The target is the UPF0235 protein A2X53_07800, from Bacteria candidate phyla.

Target sequence: MTAPPSTREARLLHVRVRPGASRSEVLGWEGETLRVCVTSPPEEGRATRAVAALLAAALGVPPSSVELVRGGAARDKFFRVRGLDPAGLKARLGKESSR

Starting antibody Fv, numbered sequentially along each chain: VH: DVQLQESGPSLVKPSQTLSLTCSVTGDSVSLDFNSWIRKFPGNRLEYMGYVFYSGETEYNPSLKSRISITRDTSKNQYYLDLNSVTTEDTATYYCANDVDPYWGQGTLVTVSA VL: DIVLTQSPATLSVTPGNSVSLSCRASQSISKLLHWYQQKSHESPRLLIKFASTLESGIPSRFSGSGSGTDFTLSINSVETEDFGMYFCQQTYGLYDTFGGGTKLEIK

Computed backbone of the complex, before any changes:
Amino acid sequence: MTAPPSTREARLLHVRVRPGASRSEVLGWEGETLRVCVTSPPEEGRATRAVAALLAAALGVPPSSVELVRGGAARDKFFRVRGLDPAGLKARLGKESSR
Amino acid sequence: DVQLQESGPSLVKPSQTLSLTCSVTGDSVSLDFNSWIRKFPGNRLEYMGYVFYSGETEYNPSLKSRISITRDTSKNQYYLDLNSVTTEDTATYYCANDVDPYWGQGTLVTVSA
Amino acid sequence: DIVLTQSPATLSVTPGNSVSLSCRASQSISKLLHWYQQKSHESPRLLIKFASTLESGIPSRFSGSGSGTDFTLSINSVETEDFGMYFCQQTYGLYDTFGGGTKLEIK
């Protein structure tokens, strides 16, 4: 059992992104990693913006609550979602991906 | 509050492996990124890599052939192994949580025959 | 490789005056740029995250601005405890990099 994060910031959400997909969708969890796909291409930060929008919509939170911390140019992206830790995110985003 | 503390040898011979430990104490927190950063003589900082809460690692490409960052969550410890060191690896080594602003005090490691 | 170029390398200032430090990225990094202070014999201290967000506990005389490739750290009314090294760091690329630093010293 792990202790909660510091009182000022929630634990980060690790997202693995498939850009250029036929639809935008939260695919589910693979361990502690959330898999998503987006229709946006990977270039010019488009996939990042699309993922952030998808997460905000899926969680029912304002877009400003979803901040990229690391991985702007990477498939593995790390977001902070204000007010939610990974356990809370799992509760809202559903179950483990079957593939 | 959270405290990070580096430990390990202060002197390592060329061609050996530099092994350092970062011990995390304080409010029993599981840090998101456990990062290793080093500061060379002349005040240049180099990001070495991290291990994330999920087990994901990422390494500076210049070190990728000789670096390993691992963890033991049961001990609240994170480890740096840097193989095949040379005198150019002489630096002050820091462990840090670069998402939360927690840094160890740093440990000087000298690589010398 | 994303190169961060800091200028000037050294900046001399009389306490009470204001200064600006520059960090320029070799490609757009959005706002994923962070500023650290390191005084002699101390560990780096985070000042500004995400280009412009002041870290908790950091004096309001520090501020950051910029996006894309050009970033600025501003210190309004420099105090004697502000002298030391300042570094920028990016978290946009496949791996992080730091700038070469700016030394802030008493004039």

All structures and binding effects described here are predicted by computation, and none has been measured.

## Variant 1

Heavy S28R replaces a CDR-H1 serine with no steady target contact, and heavy D98E lengthens a CDR-H3 acid that forms a salt bridge with target R70. The calculation has no real preference, so the starting sequence remains the working design. Heavy E98 keeps the bridge, suggesting that either acid serves, while heavy R28 only brings a like charge near target R8.

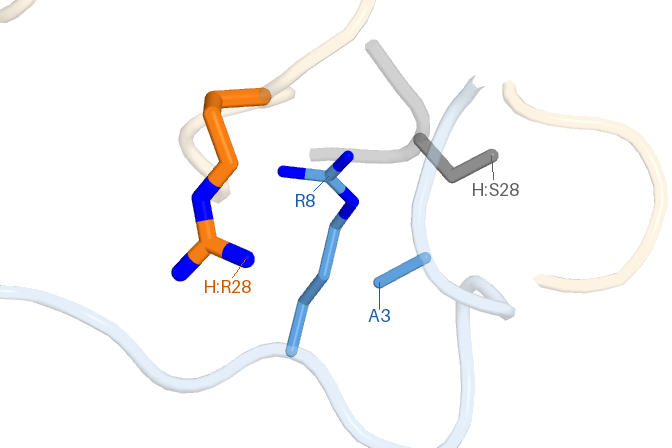
Heavy S28R near target A3 and R8, with the old binder laid onto the new pose (old side chain gray, new orange, target blue). Dashes in these pictures mark polar contacts in a single prediction; a bond that most other predictions lack is treated as absent in the text.

## Variant 2

Heavy L31R changes a CDR-H1 residue without a stable contact, and heavy V99Y enlarges a CDR-H3 valine that grazes target V69. The pair is expected to help and enters the working design. Heavy Y99 lies against target L12 and V69, heavy Y50 reaches target F78, and heavy R31 finds no steady partner. Added hydrophobic contact may explain the gain, though neither edit is tested alone.

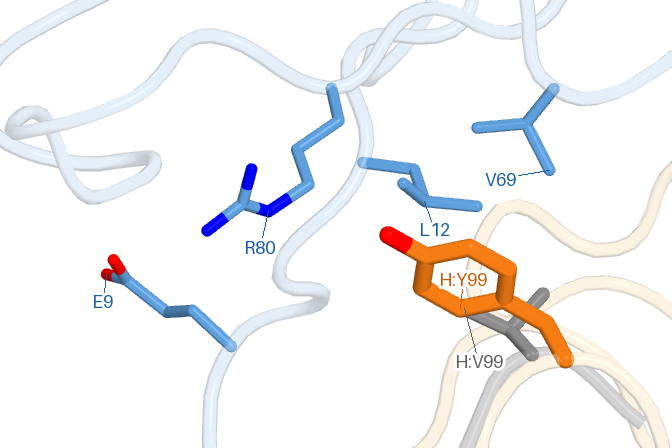
Heavy V99Y with target E9, L12, V69 and R80.

## Variant 3

The edits are heavy V29T, F33Y and E56D, and light L94K. Heavy V29 has no steady partner, heavy F33 (CDR-H1) covers target L12, R70 and F78, heavy E56 (CDR-H2) rests on target H14, and light L94 (CDR-L3) meets target A74. This variant is strongly disfavored by the calculation. Heavy Y33 adds a hydrogen bond to target R70, but the pose shifts, heavy D56 only skims the surface and heavy F52 loses target L12. The new hydroxyl may fit poorly in a largely nonpolar patch.

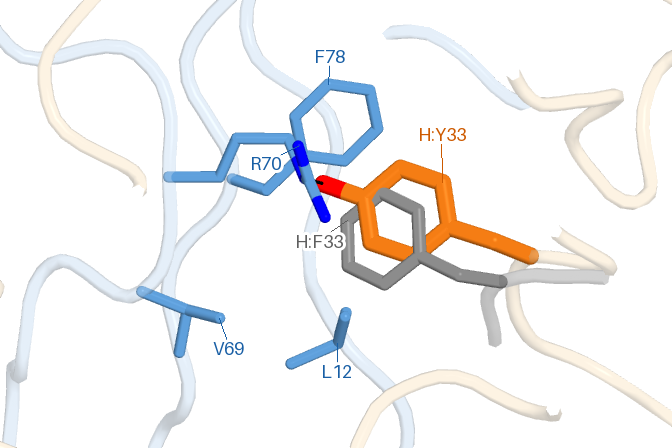
Heavy F33Y with target L12, V69, R70 and F78.

## Variant 4

Heavy D32G, S54N and E56F accompany light S30E. Heavy D32 hydrogen-bonds to the target L12 backbone and heavy S54 (CDR-H2) to target H14; heavy E56 sits near the like-charged target D76, and light S30 has no steady contact. The calculation favors the set, and all four edits are carried forward.

In a shifted pose, heavy N54 hydrogen-bonds to target H14, T33 and the E32 backbone, while heavy F56 lies across target H14, D76 and F78. Heavy G32 and light E30 make only glancing contact. Trading charge repulsion for aromatic packing and extending the hydrogen bonds both plausibly contribute.

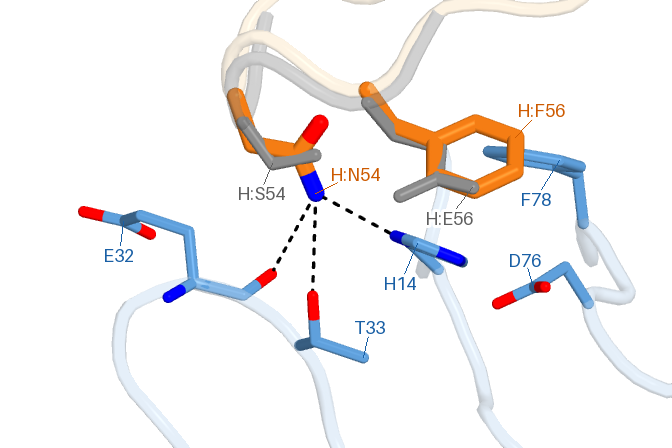
Heavy E56F and S54N with target H14, E32, T33, D76 and F78.

## Variant 5

Heavy Y53R alters a CDR-H2 ring that brushes target L12 and E32, and light L32N replaces the CDR-L1 leucine resting on target L68. Together they are expected to hurt, and both are dropped. Heavy R53 bonds to the target L12 backbone but approaches the positive target R11, and light N32 scarcely reaches target L68. Repulsion or lost hydrophobic packing could be responsible.

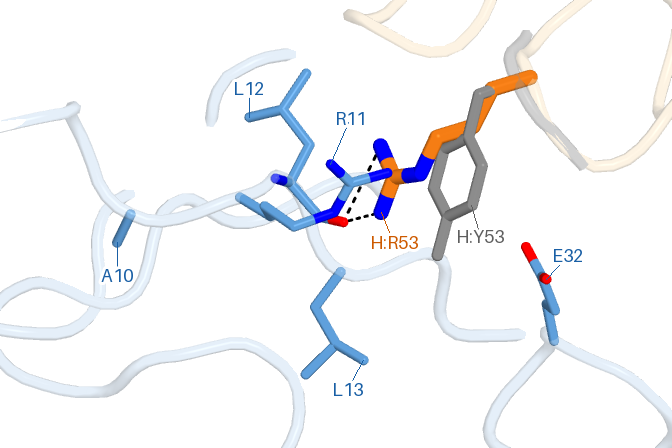
Heavy Y53R with target A10, R11, L12, L13 and E32.

## Variant 6

Heavy F33V and F56P remove two rings, the first against target L12, R70 and F78, the second against target H14, D76 and F78. The calculation disfavors this heavily. Heavy V33 loses target L12, heavy P56 retains only target H14, and the shifted pose costs heavy N54 its hydrogen bonds. The smaller residues probably cover this face too poorly, despite new contacts from heavy R31 and Y99.

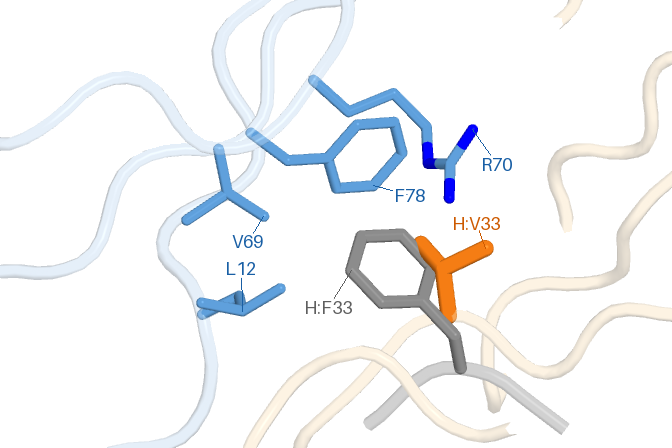
Heavy F33V with target L12, V69, R70 and F78.

## Variant 7

Heavy R31N, F52V and D100S are combined with light Y92L. In the working design, heavy R31 touches target E9, heavy F52 (CDR-H2) spans target L12, H14 and F78, and heavy D100 grazes target R8. Light Y92 (CDR-L3) lies on target G72 and A73, bonding backbone to backbone. The combination is expected to hurt greatly. The pose moves, heavy V52 keeps only target F78, and light L92 bonds to target G71 and G72. Lost aromatic surface may outweigh the new hydrogen bonds from heavy N31.

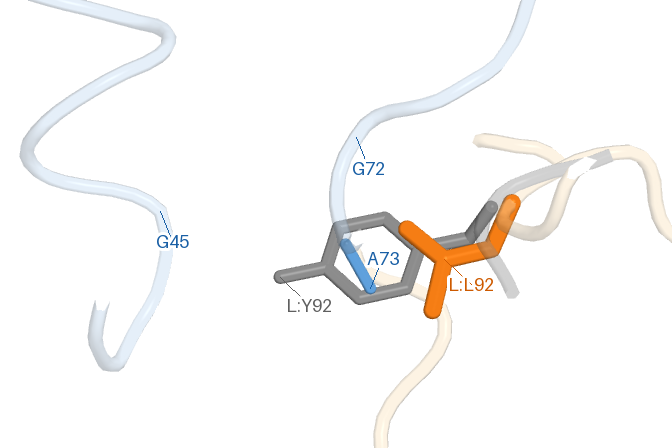
Light Y92L with target G45, G72 and A73.

## Variant 8

This variant carries heavy S30T and D100Y with light L32N and G93E. Heavy S30 lacks a steady partner, heavy D100 skims target R8, light L32 rests on target L68, and light G93 brushes target G71 and A73. It is sharply disfavored by the calculation. Heavy Y100 hydrogen-bonds to target E9 and light N32 to the target V69 backbone, but the packing on target L68 disappears, as does light T91's bond to target G71. The new polar contacts seem insufficient compensation.

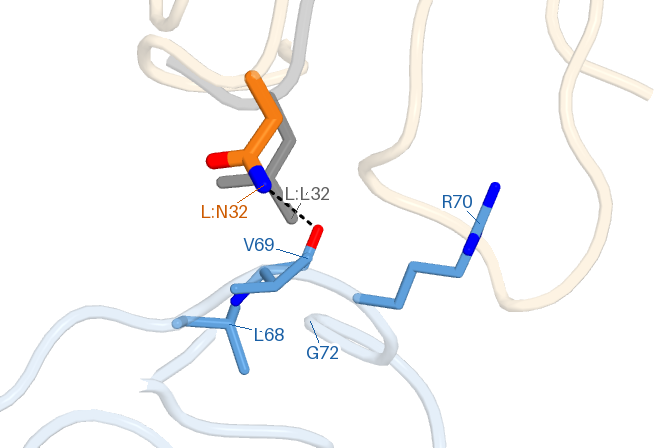
Light L32N with target L68, V69, R70 and G72.

## Variant 9

Heavy Y50R and Y102H join light T91L and G93D. Heavy Y50 (CDR-H2) lies against target R70 and F78, and light T91 (CDR-L3) hydrogen-bonds to the backbone of target V69 and G71. Light G93 makes slight contact and heavy Y102 nothing steady. These edits are expected to hurt badly. The pose shifts, heavy R50 sets a positive charge beside target R70, and light L91 lacks both hydrogen bonds. Either change could unsettle the contacts around that arginine.

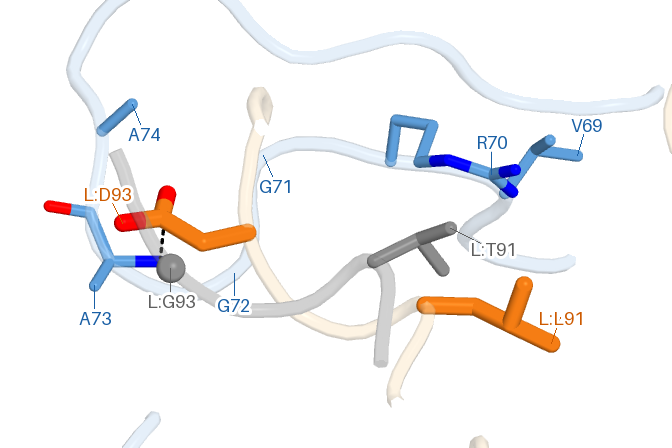
Light T91L and G93D with target V69, R70, G71, G72, A73 and A74.

## Variant 10

Heavy D27G removes a CDR-H1 hydrogen bond to target S6, and heavy Y50L replaces the ring against target R70 and F78. The calculation strongly disfavors the pair. The antibody takes a different pose, with heavy L50 on target R8 and heavy G27 lacking a steady partner. Hydrophobicity alone may not substitute for the tyrosine.

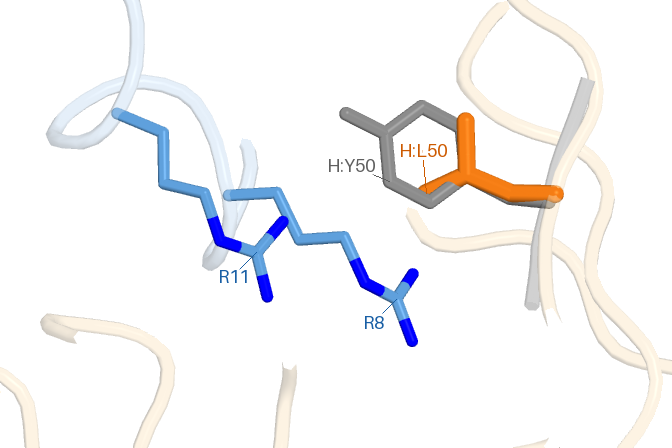
Heavy Y50L with target R8 and R11, the old binder laid onto the new pose.

## Variant 11

Heavy Y50E puts an acid in place of that same ring, while heavy N54Q lengthens the amide bonded to target H14, E32 and T33. Their effect is expected to be very harmful. An acid might seem suited to target R70, but the antibody reorients, and heavy E50 pairs with target R8 and R11. Heavy Q54 merely brushes target L68 and V69. The replaced residues may help fix the orientation.

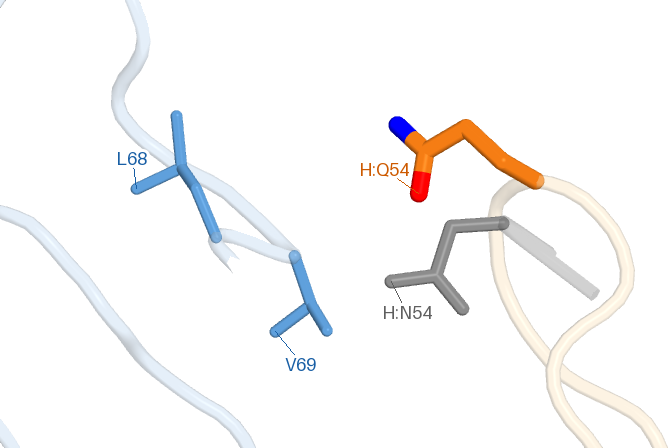
Heavy N54Q with target L68 and V69, the old binder laid onto the new pose.

## Variant 12

Heavy N54T changes the amide bonded to target H14, E32 and T33, and light L32N again replaces the leucine on target L68. The result is disfavored by the calculation. Heavy T54 touches target E32 without making those bonds, light N32 hardly reaches the surface, and heavy Y50 loses target F78. Weaker contact at both edited sites is a likely cause.

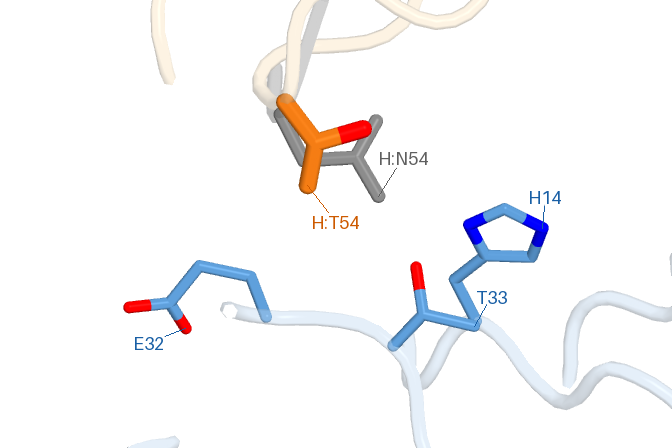
Heavy N54T with target H14, E32 and T33.

## Variant 13

Heavy N54S returns the hydrogen-bonding asparagine to serine, and light Y92K replaces the ring on target G72 and A73. This is expected to hurt severely. Heavy S54 bonds only to target H14, and heavy Y50 loses target F78, although heavy D100 gains a salt bridge with target R8. Light K92 preserves the tyrosine's contacts, so the contacts do not fully explain so large a penalty.

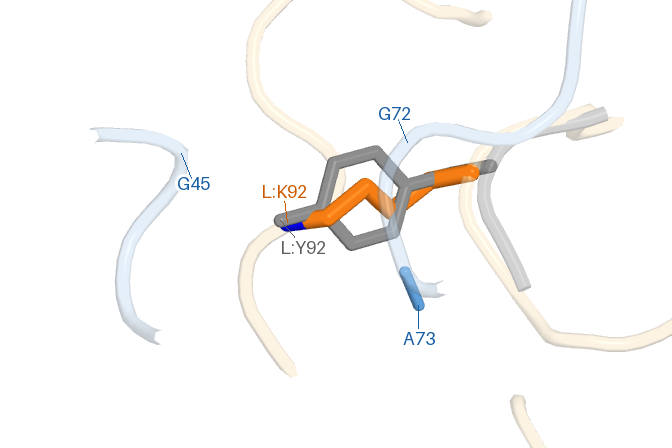
Light Y92K with target G45, G72 and A73.

## Variant 14

The edits are heavy R31T, F33H and Y99R, and light G93R. Heavy R31 touches target E9, heavy F33 covers target L12, R70 and F78, and light G93 skims target G71 and A73. Heavy Y99 meets target L12 and V69 and, in the working design, hydrogen-bonds to target R80. The calculation strongly disfavors the set and finds no reliable pose. Adding arginines near target R70 and R80 may be costly, but this is conjecture.

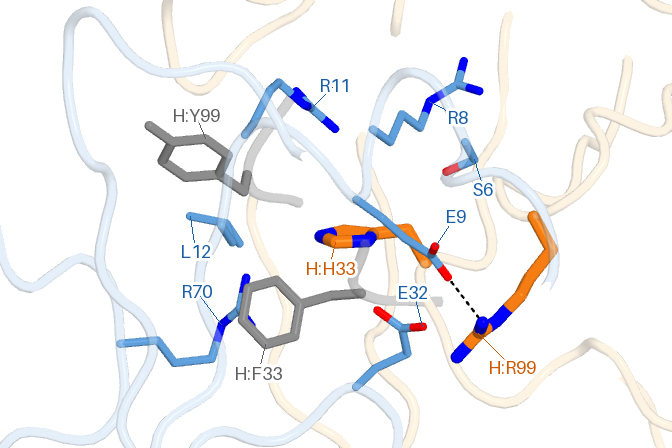
Heavy F33H and Y99R with target S6, R8, E9, R11, L12, E32 and R70.

## Variant 15

Heavy D27E lengthens the acid bonded to target S6, and heavy Y53F takes the hydroxyl from a ring that grazes target L12 and E32. Little change is expected, and the working design stands. Heavy E27 loses the bond and heavy F53 just brushes target E32, so both bond and hydroxyl appear dispensable.

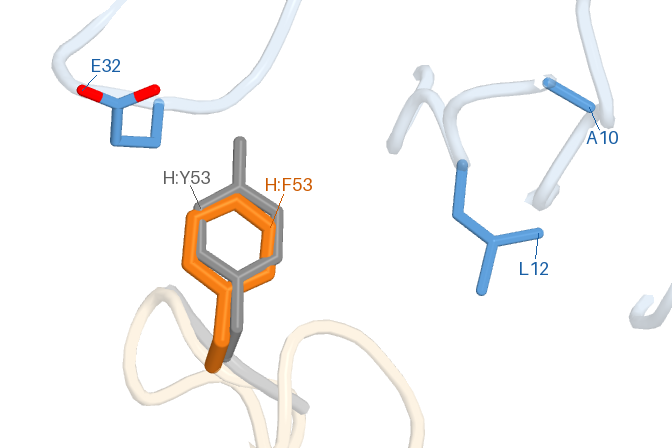
Heavy Y53F with target A10, L12 and E32.

## Variant 16

Heavy D27K reverses the charge next to target S6, and light Y92R replaces the ring on target G72 and A73. The pair is heavily disfavored by the calculation. Heavy K27 has no stable partner, and heavy Y99 loses target L12. Light R92 keeps its backbone bonds but packs only against target G72. Since variant 15 tolerates losing the bond to target S6, the missing ring or added positive charge is more suspect.

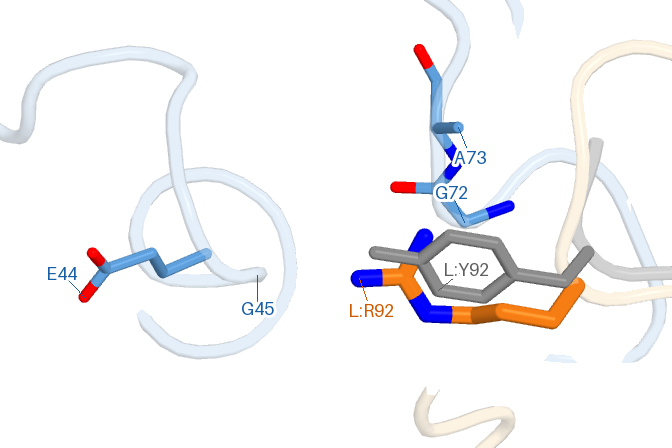
Light Y92R with target E44, G45, G72 and A73.

## Variant 17

Heavy Y53F, at a ring in slight contact with target L12 and E32, is paired with heavy Y99V, which reverts the tyrosine on target L12, V69 and R80. The calculation is essentially indifferent, and neither edit is kept. Heavy F53 settles against target E32, while heavy V99 only grazes target L12 and R80. Heavy Y99 therefore seems nonessential here, which cautions against crediting it alone for variant 2.

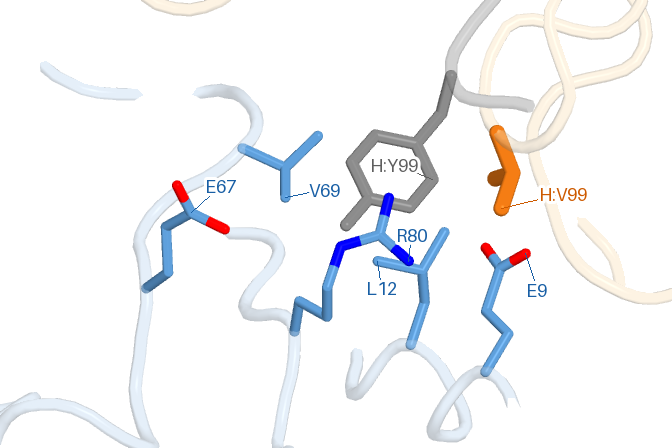
Heavy Y99V with target E9, L12, E67, V69 and R80.

## Variant 18

Heavy F33K and D100G come with light T91A and Y92G. Heavy F33 covers target L12, R70 and F78, heavy D100 skims target R8, and the two light residues hold the target stretch from V69 to A73. The edits are expected to hurt greatly, and no dependable pose emerges. Removing packing from both chains while placing a lysine near target R70 probably leaves too little to anchor the antibody.

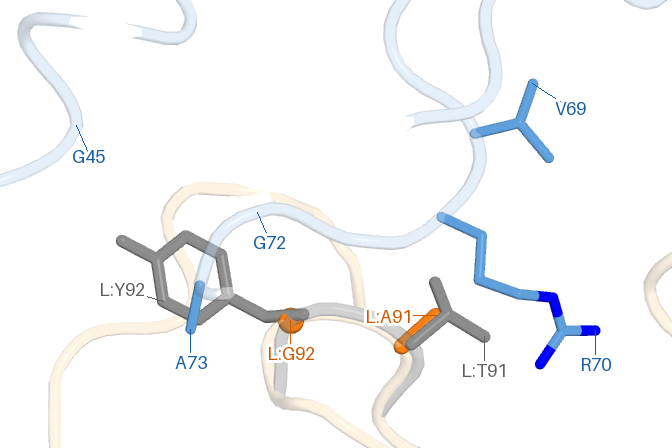
Light Y92G and T91A with target G45, V69, R70, G72 and A73, the variant laid onto the earlier design's pose.

## What the predictions favor

The best design is variant 4, which carries heavy L31R, D32G, S54N, E56F and V99Y, and light S30E. It is favored over the start, and its interface is predicted with moderate confidence.

Final sequence: VH: DVQLQESGPSLVKPSQTLSLTCSVTGDSVSRGFNSWIRKFPGNRLEYMGYVFYNGFTEYNPSLKSRISITRDTSKNQYYLDLNSVTTEDTATYYCANDYDPYWGQGTLVTVSA VL: DIVLTQSPATLSVTPGNSVSLSCRASQSIEKLLHWYQQKSHESPRLLIKFASTLESGIPSRFSGSGSGTDFTLSINSVETEDFGMYFCQQTYGLYDTFGGGTKLEIK

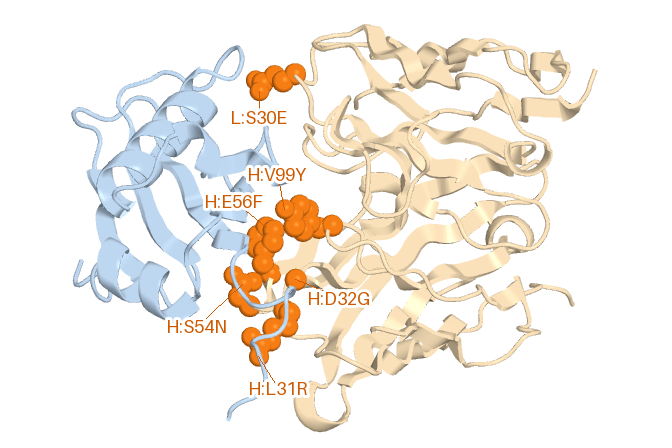
The final complex, with the target pale blue, the binder pale orange and side chains that differ from the start as orange spheres.

The predictions favor aromatic cover over target L12, H14 and F78, supplied by heavy F33, Y50, F52 and F56. Target R70 is best met by acids at heavy 98 and light 96, with heavy Y47 adding a hydrogen bond and heavy F33 and Y50 packing alongside. Asparagine at heavy 54 suits the polar groups of target H14, E32 and T33. On the light chain, L32 and F50 provide hydrophobic contact with target L68 and V69, while T91 and Y92 bond to the target backbone between V69 and A73.

Conservative edits appear tolerated at heavy 27, 53 and 98, as does valine at heavy 99. The calculation argues against replacing heavy F33, heavy Y50 or light Y92, making light 32 polar, or placing positive charge beside the target's arginines. Because every variant combines edits, these preferences rest on recurring patterns rather than isolated effects.